The starting design was a 66-residue minibinder with three helices, set against a bacterial microcompartment domain-containing protein from Acetobacterium. All structures and binding effects described here were computed, not measured.

Target sequence: MLKSELINGVSQGTLGIISRKIGDKKLAEQILQNNFTAVGLCQGDVVSILIASDIAEKTSSVVVSEVNGICPQHIICLAIFGDVTSVEASLAAIESRLNTK

Starting binder sequence: PISEEELSKHTIAVMLGAYAKIEELRKNGKELSKEEWLAVQSEYAREAVKKHPELAEEFAKRFGLN

Predicted structure:
Amino acid sequence: MLKSELINGVSQGTLGIISRKIGDKKLAEQILQNNFTAVGLCQGDVVSILIASDIAEKTSSVVVSEVNGICPQHIICLAIFGDVTSVEASLAAIESRLNTK
Amino acid sequence: PISEEELSKHTIAVMLGAYAKIEELRKNGKELSKEEWLAVQSEYAREAVKKHPELAEEFAKRFGLN
Repeated sequence: MLKSELINGVSQGTLGIISRKIGDKKLAEQILQNNFTAVGLCQGDVVSILIASDIAEKTSSVVVSEVNGICPQHIICLAIFGDVTSVEASLAAIESRLNTK
Repeated sequence: PISEEELSKHTIAVMLGAYAKIEELRKNGKELSKEEWLAVQSEYAREAVKKHPELAEEFAKRFGLN
């Protein structure tokens, strides 16, 4: 089961927190420099998150990245960056595919 | 005048419809280039504008319609 949430009008402070949790530092810098207005957050097991990442990029024009969690064992967090509508579409597609049960 | 909420609902429906079509094509062995993927989205956006002409300005911007 995959948990998801959306941050509309994401603050610069929140983007800063997320960027510090992204291992790819070039991507972290891109996220701080772009004019993204929303962030989708997905949490689940590795397989679900990899599928979610692929779905997100195939549904709308978004940027995706793993977000390193506080408890990294079997829990993976995915961040989806874009405008609100694009992020909403990606999350809707993910939920439709992965939460059919 | 179309509300932001209604515009978002229509935009999401276009993206989800196009995604479903793209996945159907991929399951049938069709590989899609980025250009073909965008063309599928544009097709769905044009159909939405035919049904809801108030979408035309914003959809032209988002989906690259002429």

The binder's first helix supplied most of the interface. Its Ser8 hydrogen-bonded to target Glu88, while Thr11, Ile12, Met15, Leu16 and Tyr19 covered a surface formed by target Thr85, Glu88, Ala89, Ala92, Ala93, Ile55, Lys58 and Ser60. Binder Arg26 lay against the similarly charged target Lys58. From the second helix, Trp37 and Gln41 hydrogen-bonded to the target backbone at Lys58 and Thr59, respectively. From the third, Arg62 formed a salt bridge with target Asp83 and a hydrogen bond with Ser86.

## Mutant 1: positions 12 and 62

Together, the binder replacements Ile12→Tyr and Arg62→Lys were predicted to diminish binding. Ile12 had rested on target Glu88 and Ala89, and the mutant could not be placed reliably. Tyrosine may have been too bulky, or lysine unable to engage both target Asp83 and Ser86. The starting design was kept.

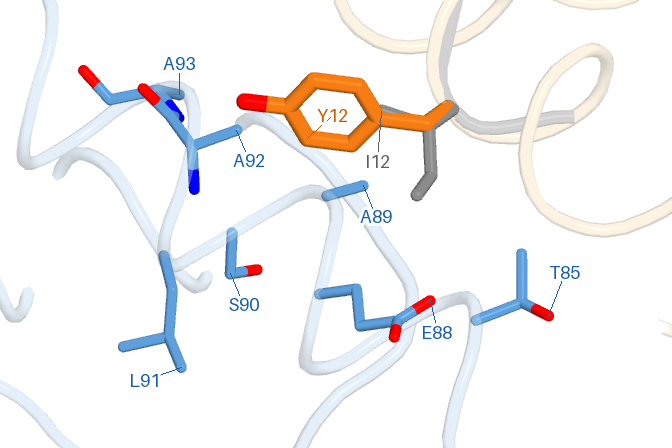
Ile12→Tyr overlaid on the earlier pose near target Glu88 and Ala89, with the old side chain gray, the new one orange and target residues blue. These views use one predicted model apiece and draw its polar contacts as dashes; the description keeps to bonds found in a majority of the models.

## Mutant 2: position 15

Met15→Tyr was predicted to boost binding. Tyrosine kept methionine's contacts with target Ser60 and Ala89, reached Thr59 and hydrogen-bonded to Ser86. A flat ring tipped with a hydroxyl probably suited this patch of small, partly polar residues. The mutant became the best design so far.

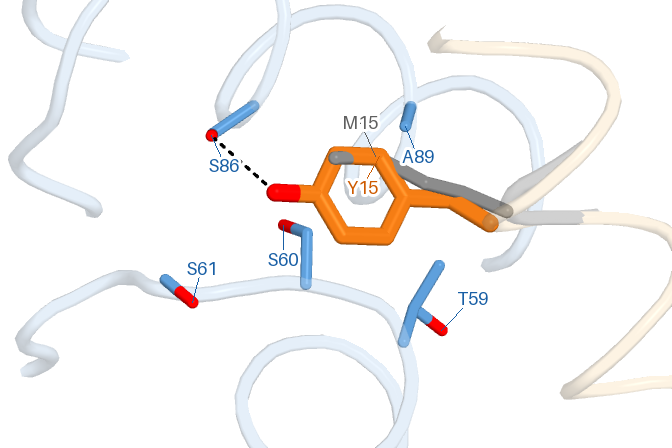
Met15→Tyr beside target Thr59, Ser60, Ser86 and Ala89.

## Mutant 3: positions 8 and 15

Combining Ser8→Tyr with Tyr15→Trp was expected to hurt greatly. In the best design so far, Ser8 hydrogen-bonded to target Thr85 and Tyr15 to Ser86. No dependable complex emerged with the larger rings. Crowding or loss of the Tyr15 hydroxyl could explain this, but neither replacement was tested alone.

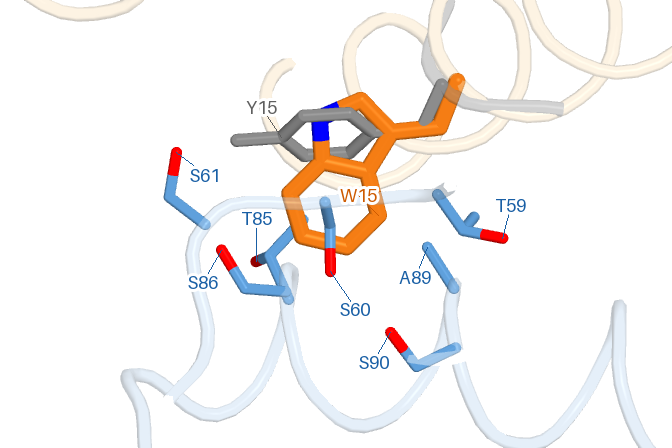
Tyr15→Trp overlaid on the earlier pose near target Thr59, Ser60 and Ser86.

## Mutant 4: position 15

Tyr15→Ala was predicted to diminish binding sharply, and the binder's placement became uncertain. A methyl group could hardly span target Thr59, Ser60 and Ala89 as the ring had, and it offered no hydrogen bond to Ser86.

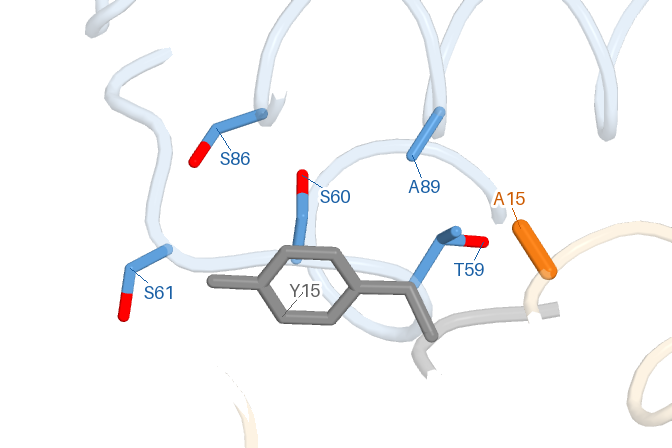
Tyr15→Ala with target Thr59, Ser60, Ser86 and Ala89.

## Mutant 5: position 38

Leu38→Lys left predicted binding about the same. Neither side chain made lasting contact with the target from this second-helix position, which probably explains the tolerance. Neighbouring binder Trp37 picked up a contact with target Glu57 to no evident benefit, and the replacement was dropped.

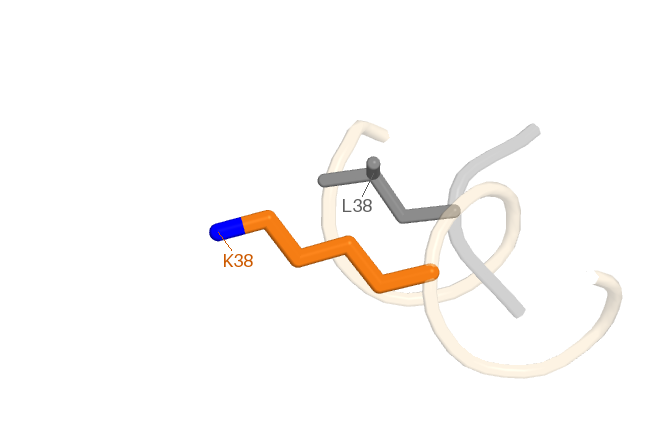
Leu38→Lys, with no target residue near enough to draw.

## Mutant 6: position 15

With Tyr15→Gln, binding was predicted to diminish steeply, and no convincing bound arrangement was found. Glutamine can form hydrogen bonds, but it presumably lacked the nonpolar surface that tyrosine, and methionine before it, had laid against target Ser60 and Ala89.

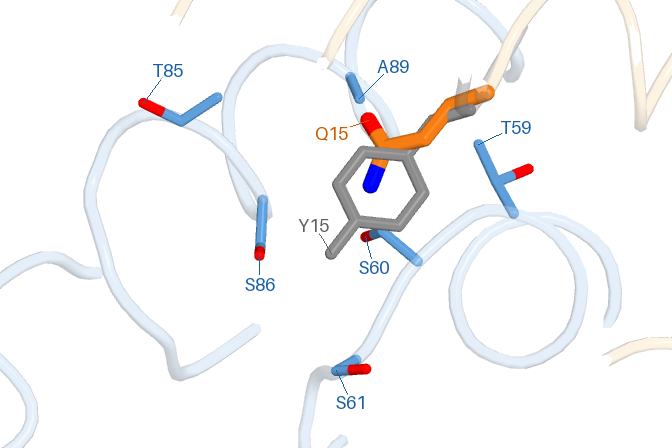
Tyr15→Gln superimposed on the earlier pose beside target Ser60, Ser86 and Ala89.

## Mutant 7: positions 15 and 19

The pair Tyr15→Ala and Tyr19→Met was expected to hurt badly. It removed two rings a helical turn apart, the second of which had touched target Ile55, Lys58, Thr59 and Ala93, and left the complex ill defined. Since Ala15 alone had already fared very poorly, little could be learned about Met19.

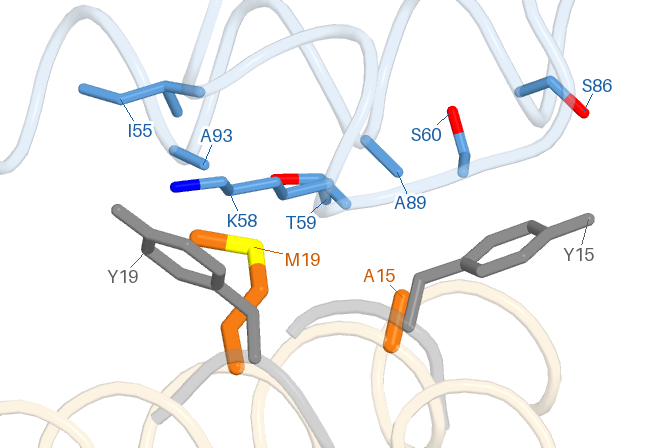
Tyr15→Ala and Tyr19→Met on the earlier pose, near target Ile55, Lys58, Thr59 and Ala89.

## Mutant 8: positions 8 and 11

Ser8→Asn with Thr11→Pro was predicted to diminish binding severely. Both original residues had contacted target Thr85, and the mutant's contacts could not be established. Proline lacks the backbone hydrogen that helices use for bonding and may have distorted the first helix, although asparagine could also have contributed.

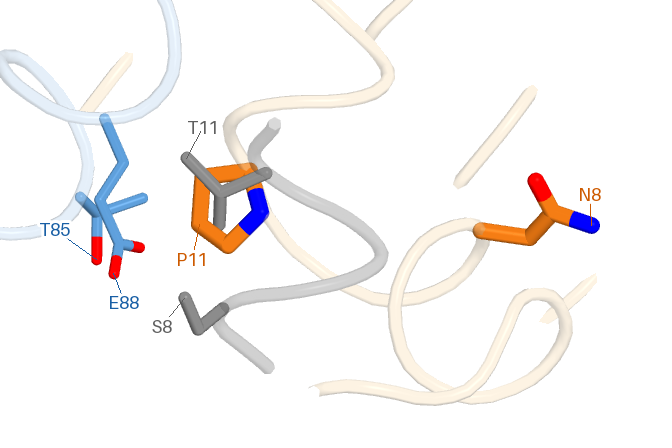
Ser8→Asn and Thr11→Pro on the earlier pose, beside target Thr85 and Glu88.

## Mutant 9: position 15

Tyr15→Arg was expected to hurt a great deal, and it gave no trustworthy model of the complex. Arginine had ample length, but taking the ring's place over target Thr59, Ser60 and Ala89 would probably have buried a charge against uncharged residues.

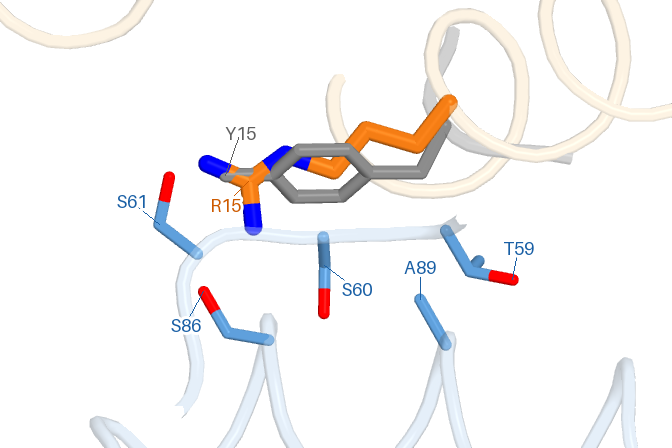
Tyr15→Arg overlaid on the earlier pose near target Thr59, Ser60 and Ala89.

## Mutant 10: positions 16 and 19

Introducing Leu16→Lys and Tyr19→Pro was predicted to diminish binding greatly. Leu16 had covered target Ala92 and Ala93, a nonpolar spot poorly suited to a charge. Proline removed the Tyr19 ring and may also have bent the helix. Either could explain why the binder had no clear position on the target.

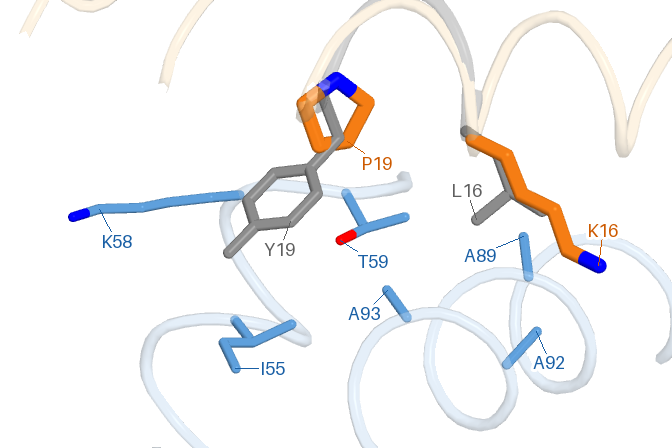
Leu16→Lys and Tyr19→Pro on the earlier pose, near target Ile55, Lys58, Ala92 and Ala93.

## Mutant 11: positions 8 and 41

Ser8→Arg and Gln41→Arg were together expected to help. Arg8 traded serine's hydrogen bond to target Thr85 for packing against that residue and a salt bridge with Glu88. Arg41 preserved the hydrogen bond to the target backbone at Thr59 and added contact with Ser60. Longer reach plausibly mattered at either site, though their shares could not be separated. Both joined Tyr15 in the best design so far.

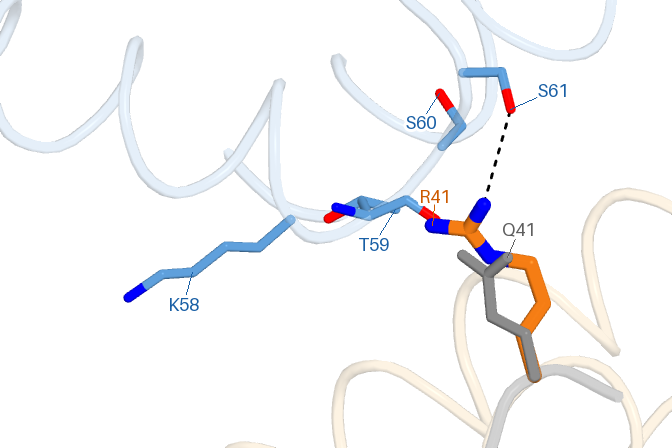
Gln41→Arg beside target Lys58, Thr59, Ser60 and Ser61.

## Mutant 12: position 58

Predicted binding was essentially unchanged by binder Glu58→Ser. This third-helix position had no persistent target partner before or after, so there was apparently little to gain or lose. Glutamate was retained.

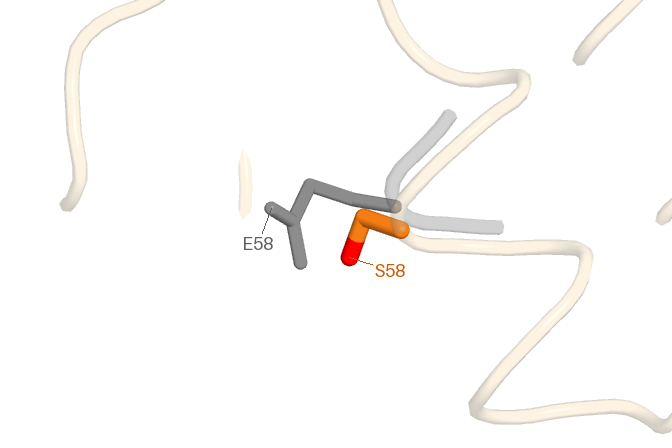
Binder Glu58→Ser, with no target residue within drawing range.

## Mutant 13: positions 8 and 15

Pairing Arg8→Gln with Tyr15→Ser was expected to hurt severely, and the binding geometry was unresolved. Glutamine lacked the charge for a salt bridge with target Glu88. Serine kept a hydroxyl but was probably too short to reach target Ser86 or replace the ring's packing. Both losses may have counted.

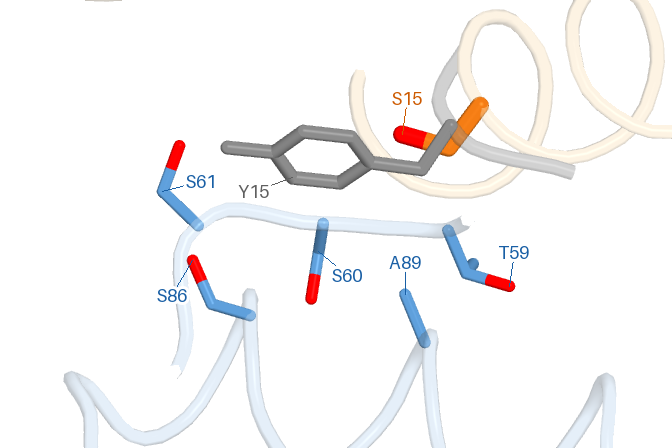
Tyr15→Ser superimposed on the earlier pose near target Ser60, Ser86 and Ala89.

## Mutant 14: position 23

Glu23→Asp was predicted to diminish binding sharply. In the best design so far, this first-helix glutamate formed a salt bridge with target Arg97. Aspartate, one carbon shorter, may have fallen short of that partner, and it is also less favorable in helices. Without a reliable model of the mutant complex, the size of the effect remained poorly explained.

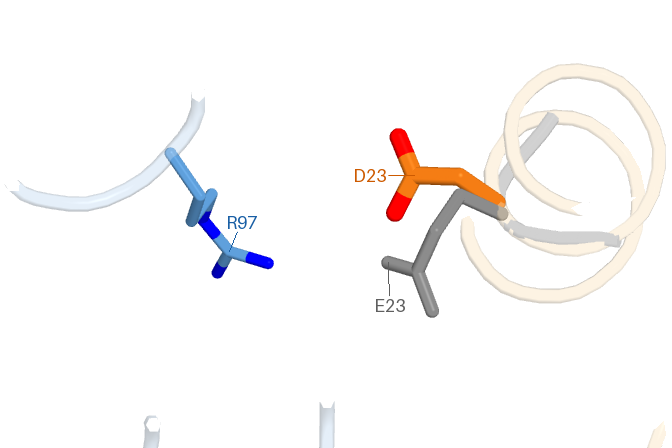
Glu23→Asp on the earlier pose, beside target Arg97.

## Mutant 15: positions 12 and 41

The combination of Ile12→His and Arg41→Glu was expected to hurt greatly, and the binder's orientation was left in doubt. Histidine put a polar ring where isoleucine had fitted against target Thr85, Glu88 and Ala89. Glutamate could not donate arginine's hydrogen bond to the target backbone at Thr59. Either change could have been responsible.

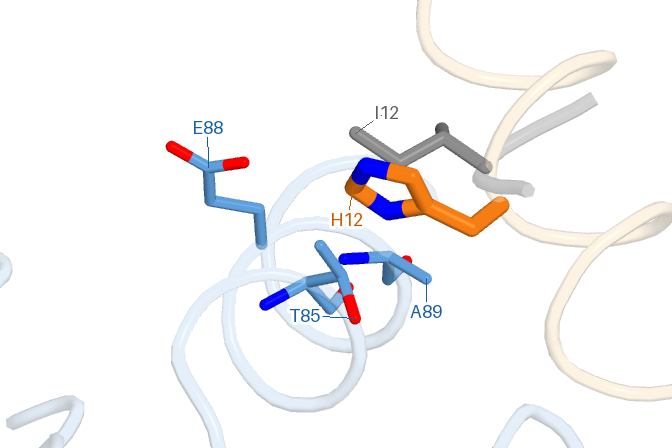
Ile12→His with target Thr85, Glu88 and Ala89.

## Mutant 16: position 11

Thr11→His was predicted to diminish binding and was not kept. Histidine still lay against target Thr85, and binder Arg62 gained a contact with that same residue, so the contacts did not explain the decline.

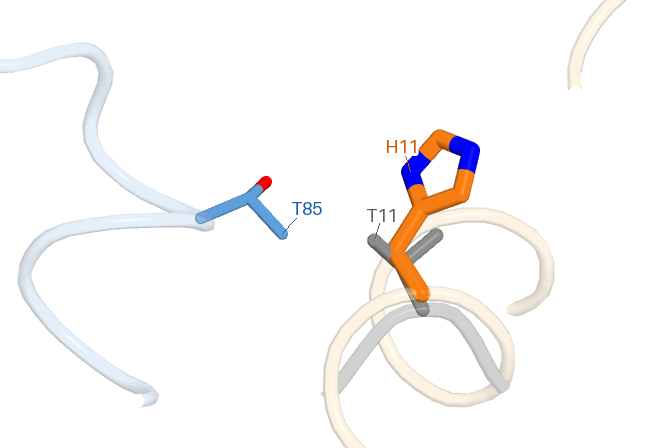
Thr11→His beside target Thr85.

## Mutant 17: position 37

Trp37→Arg was predicted to boost binding and was carried forward. Both side chains rested against target Lys58, an unlikely partner for another positive residue. However, binder Arg26 no longer held its charge close to that lysine, so the gain may have come indirectly from reduced repulsion.

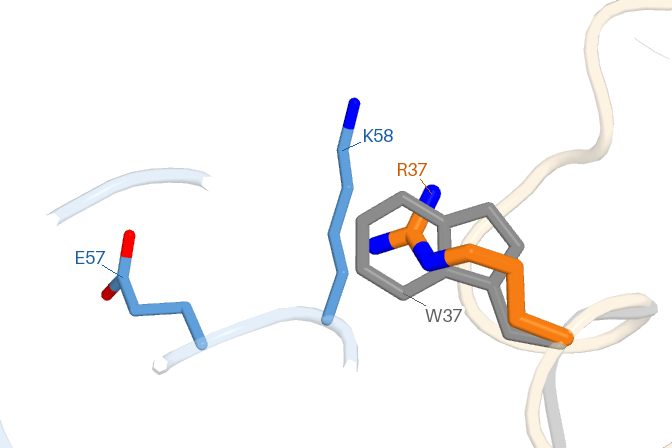
Trp37→Arg beside target Glu57 and Lys58.

## The final design and what the target favored

The best design overall carried Ser8→Arg, Met15→Tyr, Trp37→Arg and Gln41→Arg, which together were predicted to boost binding greatly over the start. Its interface was modelled with confidence and also included a salt bridge from binder loop residue Glu31 to target Lys58, and a hydrogen bond from binder Arg41 to target Ser61.

Final binder sequence: PISEEELRKHTIAVYLGAYAKIEELRKNGKELSKEERLAVRSEYAREAVKKHPELAEEFAKRFGLN

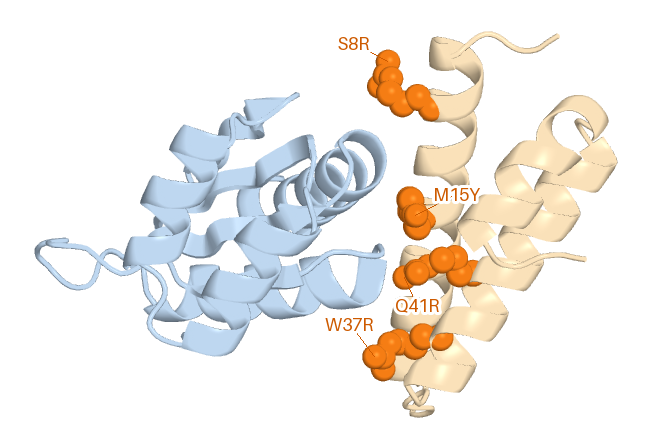
The whole final complex, with the target pale blue, the binder pale orange and side chains that differ from the start as orange spheres.

The predictions favored an intact first helix laying Ile12, Tyr15, Leu16 and Tyr19 across the target surface around Ala89, Ala92, Ala93 and Thr59. The evidence was clearest at binder position 15, where tyrosine combined broad packing with a hydrogen bond to target Ser86. Methionine served less well, and alanine, glutamine and arginine fared far worse. Support for the other three residues came only from their contacts and from paired replacements.

Around that core, the predictions favored long, charged binder side chains with matching partners: Arg8 for target Glu88, Arg62 for Asp83, Glu23 for Arg97, and Arg41 for the backbone at Thr59. They also preferred arginine to tryptophan at binder position 37 and threonine to histidine at 11, while the replacements at 38 and 58 made little difference. They argued against shortening Glu23 or removing the Tyr15 ring and, less directly, against proline in the first helix or polar replacements on its nonpolar face.